Side-chain requirements of a minibinder against a Burkholderiales cupin

A binder to this cupin domain-containing protein from Burkholderiales must cover exposed nonpolar side chains on a set of strands while accommodating the charges and backbone groups around them. The candidate here is a 92-residue minibinder with two helices. All structures are computed, and every statement about binding is inferred from them rather than measured.

Target sequence: MALTHAVPGQPIDIRPLGDALGASASHALMKTHALELMRIVLMEGDQLPPHSAYGECTLQCIEGLVEVEEGGVVHELYPQQVVLLRARGEHAVRAVRDSSLLLTVQLPQGQPGSRSSTTHEEDELAAEDDRPFP

Starting binder sequence: DEDDEDITDPRFWELFMEELFIATMAVINSLRRIISLRRQIREARGVDPARERELRRQLAAAIKRHRLNVEQYLDVVRRFAEEIAAALARQQ

A model of the two together, with the target as the first chain:
């Protein structure tokens, strides 16, 4: 089964998949109440069409080469480069080469000053929520 | 009580939707590749035998990858269905 909860302190391997890339699927690596990490696999020519995420994202190129469109501007993203994507901003990705990427998504915790407030964020089933509330 | 699960909470669905989006696009991308390769094979048939042979090799690999992507998509759906069921069981 895929990971549904992070184990603090345990490292997650994000090295290039290399020869295994074509035999690997995109999948979640780690998920908490505040963050989600995913490995994304895109074969040459694959696209993630314009879409938005609920929170700020970073996208790191682990291997390959992708184009990232954000704010109407296209940037190439090479291995070991990271780009910031705005919360609720549209962005698109196109693989110039077979690639794997690390996506980190911030999951909004609700309104400022709020406790256990919900908005458009998803809450994990039975997940521990460490937001303080006496 | 923070232990109560509320599947009407939009944050639950936003997490599901992000993972589902990525898995769905993998399926769509691999399907588009298959469709494109089938068209290219039809165009090369009887014209360029070396190109047709290479395209057929690529098609076999694309079909294999498509099956992998479909399996991953189903795993995502199954995992979230299990999370929903677990949340409902905790309300009992």
């Amino acid at each position: 089964m895929a990971l549904t909860h992070a184990v603090p302190g345990q490292p997650i391997d994000i090295r290039p998949l290399g020869d295994a890339l074509g035999a690997s699927a995109s999948h979640a690596l780690m998920k908490t109440h505040a963050l989600e990490l995913m490995r994304i696999v895109l074969m040459e020519g694959d696209q993630l069409p314009p879409h938005s995420a609920y929170g700020e994202c970073t996208l790191q190129c682990i291997e390959g080469l992708v184009e990232v469109e954000e704010g109407g501007v296209v940037h190439e993203l090479y291995p070991q480069q990271v780009v910031l994507l705005r919360a609720r901003g549209e962005h698109a990705v196109r693989a110039v080469r077979d690639s794997s990427l690390l996506l980190t998504v911030q999951l909004p915790q609700g309104q400022p000053g709020s406790r256990s407030s919900t908005t458009h964020e998803e809450d994990e089933l039975a997940a521990e929520d460490d937001r303080p509330f006496p | 009580d923070e232990d109560d699960e509320d599947i009407t909470d939009p944050r639950f669905w936003e997490l599901f939707m992000e993972e589902l989006f990525i898995a769905t696009m993998a399926v769509i991308n691999s399907l588009r590749r298959i469709i494109s390769l089938r068209r290219q094979i039809r165009e090369a048939r009887g014209v360029d035998p070396a190109r047709e042979r290479e395209l057929r090799r690529q098609l076999a690999a694309a079909i294999k990858r498509h099956r992998l992507n479909v399996e991953q998509y189903l795993d995502v759906v199954r995992r979230f269905a299990e999370e929903i069921a677990a949340a409902l069981a905790r309300q009992q």

Residues belong to the binder unless assigned to the target. Helix 1 lies across the target's strands, and helix 2 runs beside target residues G22 to H27. Each variant is compared with the working design, the best so far, which is initially the starting sequence.

F21E+R79Q changes F21, which rests against target L48, P49 and H51, and R79, which has no lasting contact. In the predictions, the pair appears to compromise binding. The binder shifts, E21 keeps only target H51, and Q79 grazes target K31. A carboxylate probably covers this largely nonpolar patch poorly, although neither mutation is tested alone.

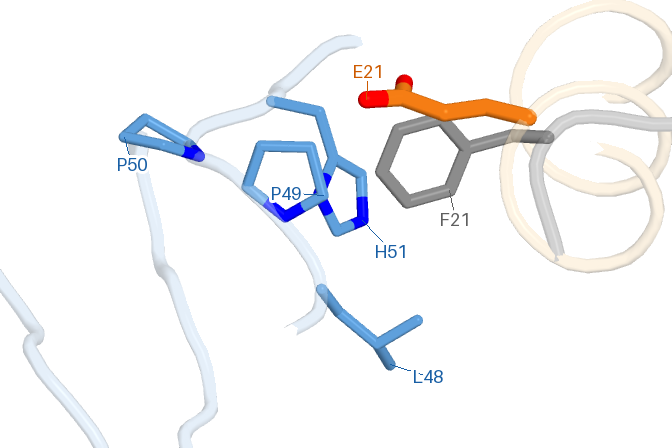
F21E beside target L48, P49 and H51, with the old side chain gray, the new one orange and target residues blue. Throughout, dashed lines are the polar contacts of just the one model drawn; the description keeps to bonds found in a majority of the models.

W13H+E18F alters helix 1, where W13 has no steady partner and E18 skims target A53, L103 and V105. The predicted consequence is preserved binding. In a shifted pose, F18 settles against those residues and target Y54, while H13 stays free. The added contact brings no evident gain, and the pair is not kept.

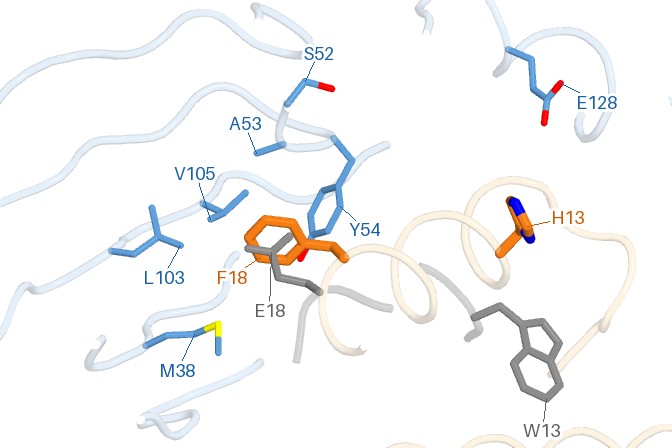
E18F and W13H, with target A53, Y54, L103 and V105.

M25R+R65E replaces M25, which lies on target L48 and P49, and R65, which touches target M43 and hydrogen-bonds to the backbone of target G22 and S24. When evaluated, the pair greatly hurts predicted binding. No reliable pose emerges, so contacts cannot explain the loss, though glutamate could not donate arginine's hydrogen bonds.

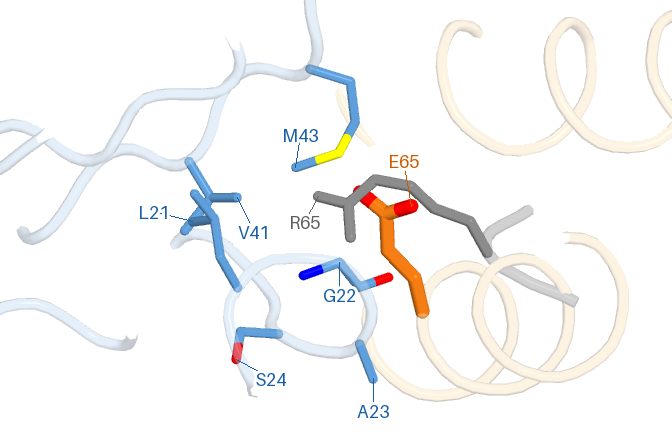
R65E, with target G22, S24 and M43.

L15N+I22T changes L15, against target K31 and L107, and I22, seated on target M38, I40 and L48. The modelled grip loosens sharply, and the binder cannot be placed with confidence. Lost hydrophobic packing at either position is a plausible cause.

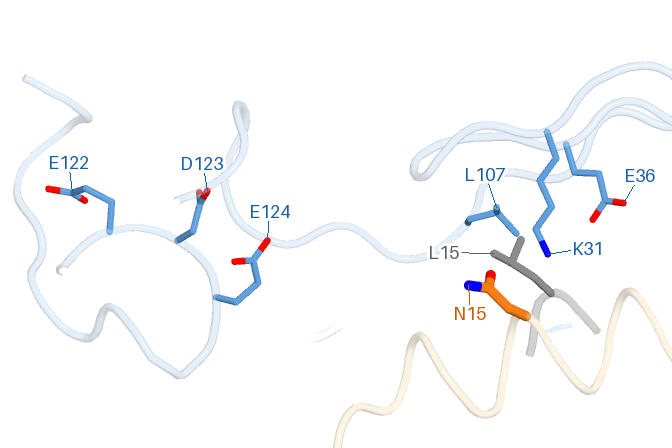
L15N, with target K31, E36 and L107.

In N29K+R90Y, the original N29 touches target D46 and hydrogen-bonds to the backbone of target Q47, while R90 has no stable contact. This pair tends to worsen predicted binding greatly. The pose moves, Y90 remains unengaged, and K29 forms a salt bridge with target D46 but loses the backbone bond. The short amide seems to fit better than a long cation.

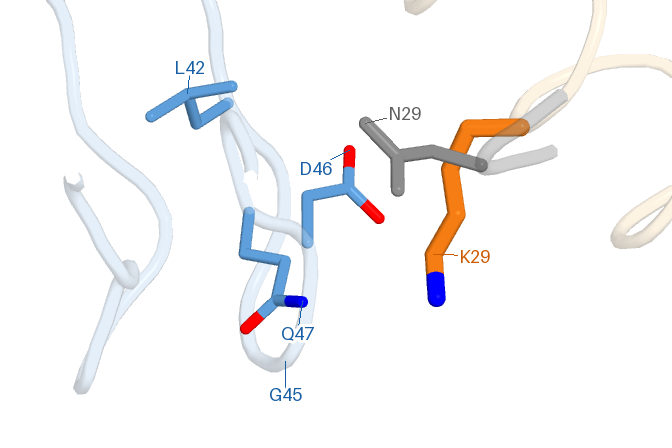
N29K, with target D46 and Q47.

E2Y+R65Y places tyrosines at E2, unengaged in the N-terminal loop, and R65, beside target G22, S24 and M43. According to the models, the pair appears to boost binding, and it becomes the working design. Y65 lies against target G22 and M43 and keeps the backbone bond to target S24, while Y2 brushes target P108. The pose shifts, bringing R11 to target Q111, E18 to target L103, and the L15 backbone into a hydrogen bond with target K31. The gain may reflect this overall reseating.

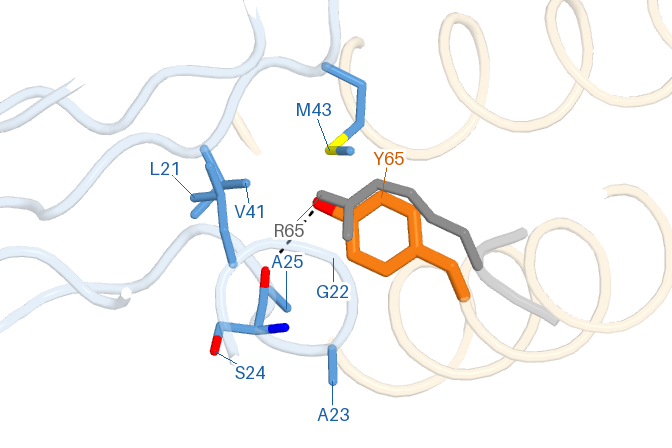
R65Y, with target G22, S24 and M43.

E19K+L68I reverses the charge of E19, which forms a salt bridge with target K31 near target E36 and M38, and reshapes L68, on target A23, S24 and A25. The computed consequence is weakened binding. In an altered pose, K19 pairs with target E36 but lies near positive target K31, and I68 loses target S24. Charge reversal apparently trades one repulsion for another.

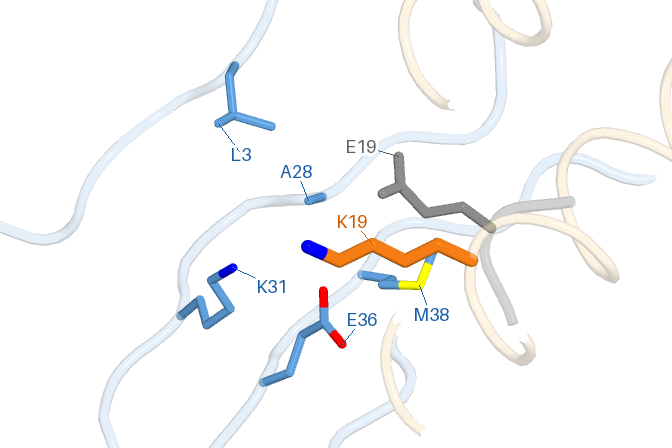
E19K, with target K31, E36 and M38.

M25W+N29R enlarges M25, on target L48 and P49, and N29, at target D46 and Q47. On evaluation, the pair hurts modelled binding. W25 retains only target P49, whereas R29 keeps the backbone bond and adds a salt bridge to target D46. Lost packing, including that of L68 on target A23 and S24, may outweigh the new ion pair.

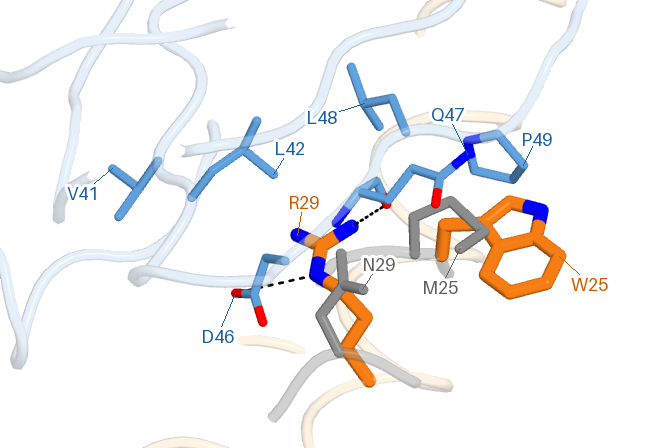
M25W and N29R, with target D46, Q47, L48 and P49.

R11L+Q72F changes R11, against target P108 and Q111, and Q72 in helix 2, against target A25. The predicted grip neither tightens nor loosens. L11 meets target Y54 and P108, and F72 reaches target S26, H27 and M38. Losses elsewhere, including F21 on target L48, may offset these gains, and the working design stands.

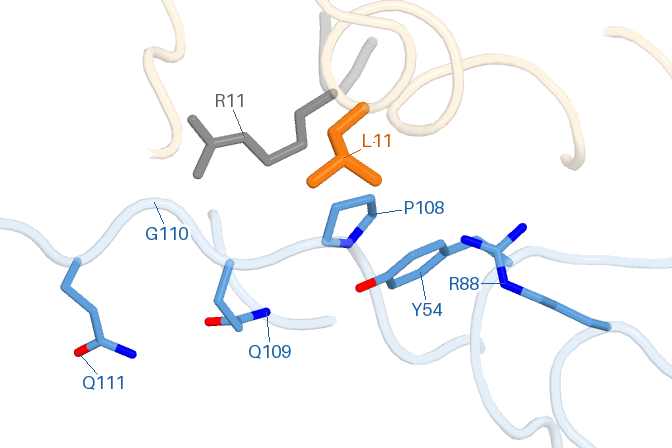
R11L, with target Y54, P108 and Q111.

Consider E18F+F21T, which changes E18, on target L103, and F21, on target L48, P49 and H51. It tends to worsen computed binding severely. F18 contacts target H51, A53, L103 and V105, but T21 holds nothing steadily. Since E18F is tolerated in an earlier variant, losing the ring at 21 is the likelier cause.

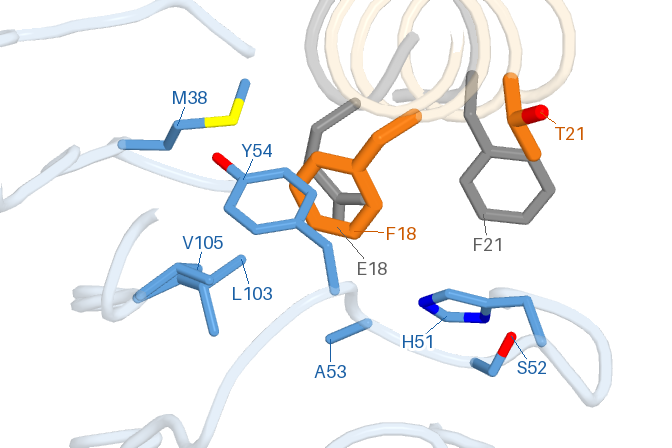
E18F and F21T, with target H51, A53, L103 and V105.

L68W+R79D alters helix 2, where L68 covers target A23 to A25 and R79 now touches target L3. By prediction, the pair appears to compromise binding heavily. The binder moves, W68 only skims target A23 and A25, and D79 hydrogen-bonds to the backbone of target A2. Excess bulk at 68 or the loss of arginine at 79 could be responsible.

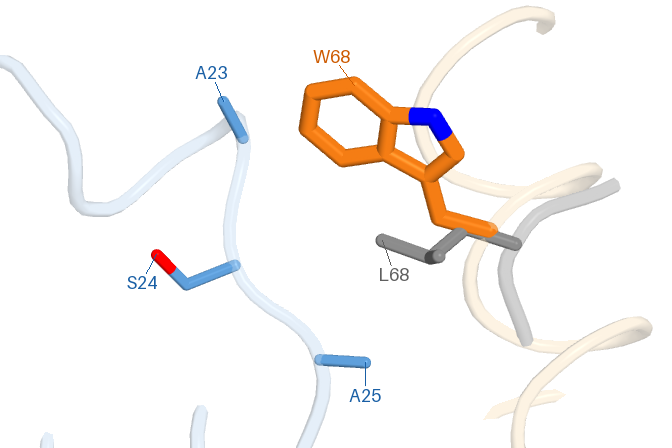
L68W, with target A23, S24 and A25.

R11F+L15W puts rings at R11, beside target P108 and Q111, and L15, beside target K31 and L107. The expected consequence is preserved binding, and neither mutation is retained. F11 meets target Y54 and P108, and W15 adds target P108, but the shifted pose separates L68 from target S24 and A25. These changes perhaps cancel.

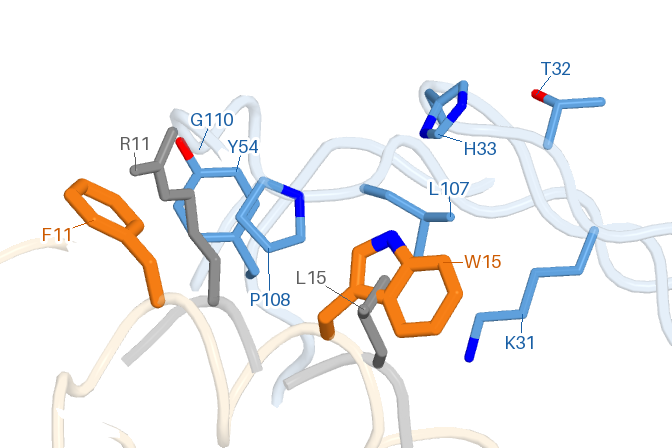
R11F and L15W, with target K31, Y54, L107 and P108.

E14L+E19A removes the acids of E14, on target Y54 and P108, and E19, paired with target K31. Evaluated computationally, the pair hurts binding. L14 keeps the same neighbors, while A19 touches only target M38. The missing salt bridge, with no new packing to replace it, is the likely cost.

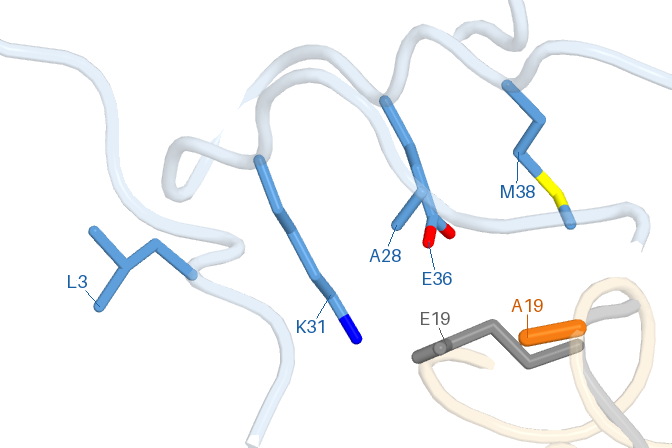
E19A, with target K31, E36 and M38.

F16D+E19F changes F16, which grazes target K31, and E19, that lysine's ionic partner. The modelled grip is about as firm as before, and the working design stays. In a different pose, D16 hydrogen-bonds to the backbone of target Y54, and F19 spreads over target S26, H27, A28 and M38. These contacts, with new hydrogen bonds from E18 to target H51 and H91, may compensate for the salt bridge.

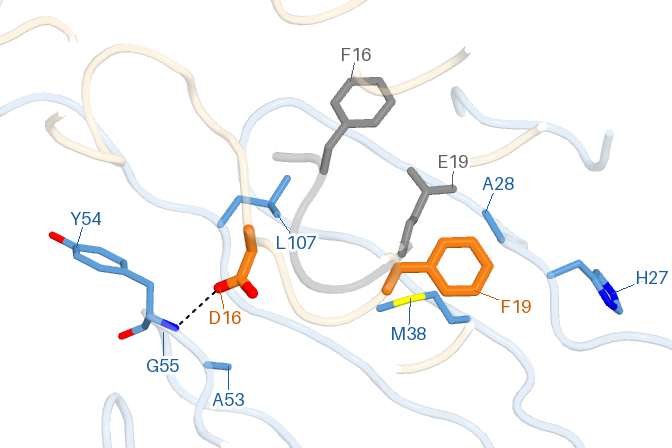
F16D and E19F, with target H27, A28, M38 and Y54.

Consider Y65R+Q72W, which restores arginine where Y65 meets target G22, S24 and M43, and enlarges Q72, on target A25. It tends to improve predicted binding and becomes the working design. R65 hydrogen-bonds to the backbone of target G22, and W72 covers target S26, H27, A28 and M38. As the pose adjusts, Y2 settles along target P108 to G110. The broad indole plausibly helps by spanning two strands, though this comparison does not isolate it.

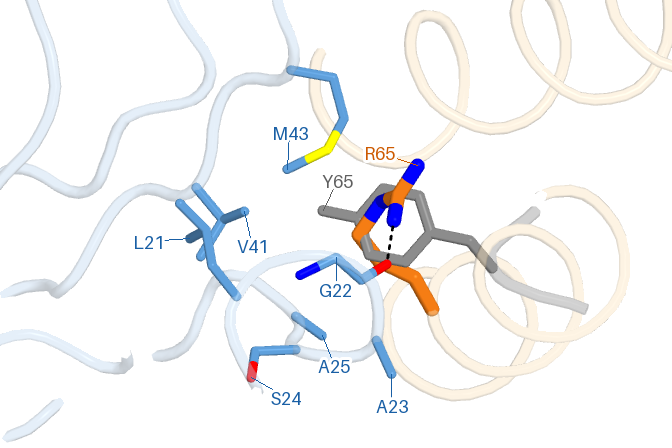
Y65R, with target G22, S24, A25 and M43.

L15S+M25R changes L15, now on target P108 with its backbone bonded to target K31, and M25, on target L48 and P49. In the models, the pair appears to be neutral, and it is not adopted. All these contacts survive: a backbone bond needs no leucine, and arginine's aliphatic stem can presumably stand in for methionine. This points toward I22T and R65E in the earlier large losses, although the background differs.

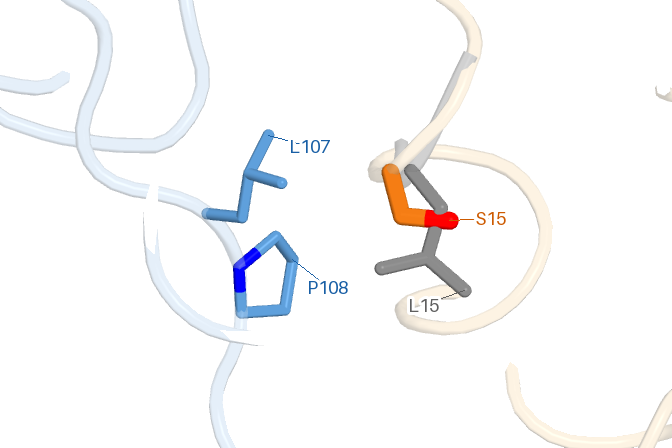
L15S, with target L107 and P108.

D3E+E14Q alters D3, an unengaged loop residue, and E14, which touches target Y54 and forms a salt bridge with target R88. The predicted consequence is preserved binding, leaving the working design unchanged. E3 stays free, and Q14 lies against target Y54 and P108 without the salt bridge, which therefore seems dispensable.

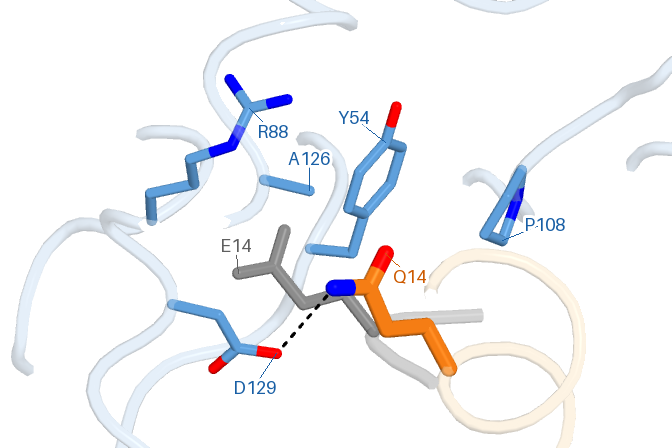
E14Q, with target Y54, R88 and P108.

E19K+I22V changes E19, paired with target K31, and shortens I22, nestled among target M38, I40, L48 and L103. On evaluation, the pair greatly hurts predicted binding. The binder shifts, K19 again pairs with target E36 near target K31, and V22 merely brushes target I40. The loss is greater than for E19K+L68I, suggesting that even one carbon matters at 22.

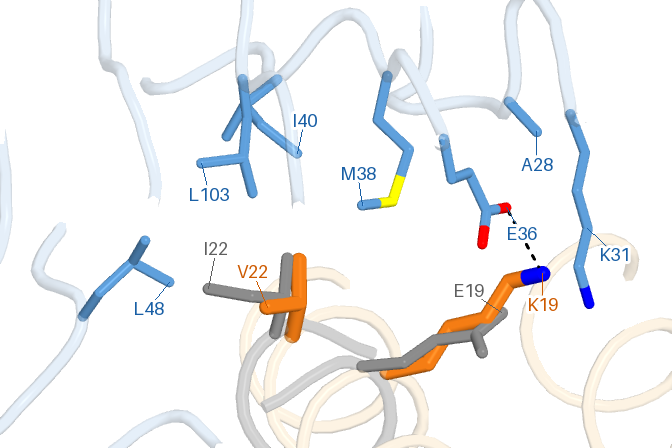
E19K and I22V, with target K31, E36, M38, I40 and L48.

Y2E+L68D introduces acids at Y2, which follows target P108 to Q111, and L68, which now touches only target A25. The computed grip neither tightens nor loosens, and the pair is not kept. E2 disengages and D68 scarcely reaches target A25, so neither former side chain seems essential in this background.

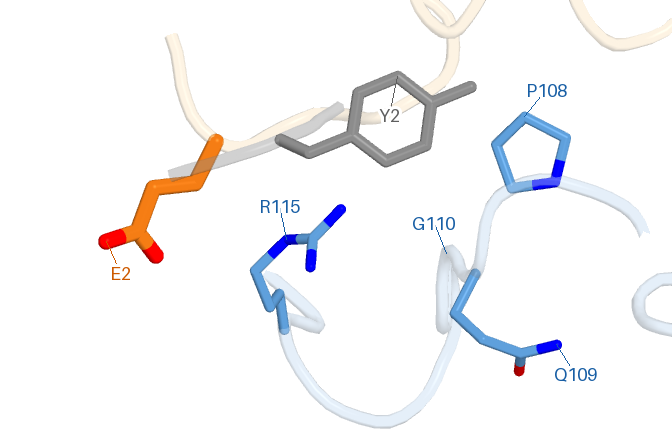
Y2E, with target P108, Q109 and G110.

The best design overall is the one produced by Y65R+Q72W. Because position 65 has reverted, it differs from the start only by E2Y+Q72W, yet it is predicted to bind far better, with a confidently modelled interface.

Final binder sequence: DYDDEDITDPRFWELFMEELFIATMAVINSLRRIISLRRQIREARGVDPARERELRRQLAAAIKRHRLNVEWYLDVVRRFAEEIAAALARQQ

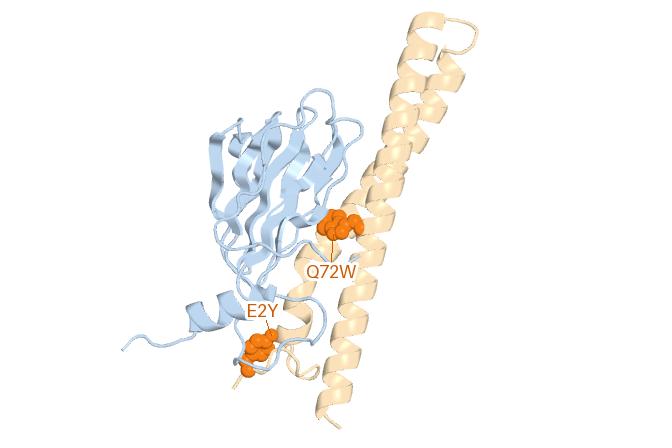
The final complex, with the target pale blue, the binder pale orange, and the E2Y and Q72W side chains as orange spheres.

For this target, the predictions favor a nonpolar center on helix 1, with an aromatic ring at 21 against target P49 and H51 and isoleucine at 22 among target M38, I40, L48 and L103. Beside it, they favor a short amide at 29 for the backbone of target Q47, and glutamate at 19 for target K31, although phenylalanine there is tolerated alongside F16D. On helix 2, they favor tryptophan at 72, the likelier source of the overall gain since Y2 appears replaceable, and a large hydrogen-bond donor, arginine or tyrosine, at 65. Positions 11, 14 and 15 seem more permissive.

Because the mutations come in pairs, these assignments remain inferences. The predictions argue against small or polar residues at 21 and 22, lysine or alanine at 19, long cations at 29 and an acid at 65, and they suggest caution with bulk at 25 or 68 and with replacing R79. An added salt bridge or ring is not expected to help when it costs existing packing.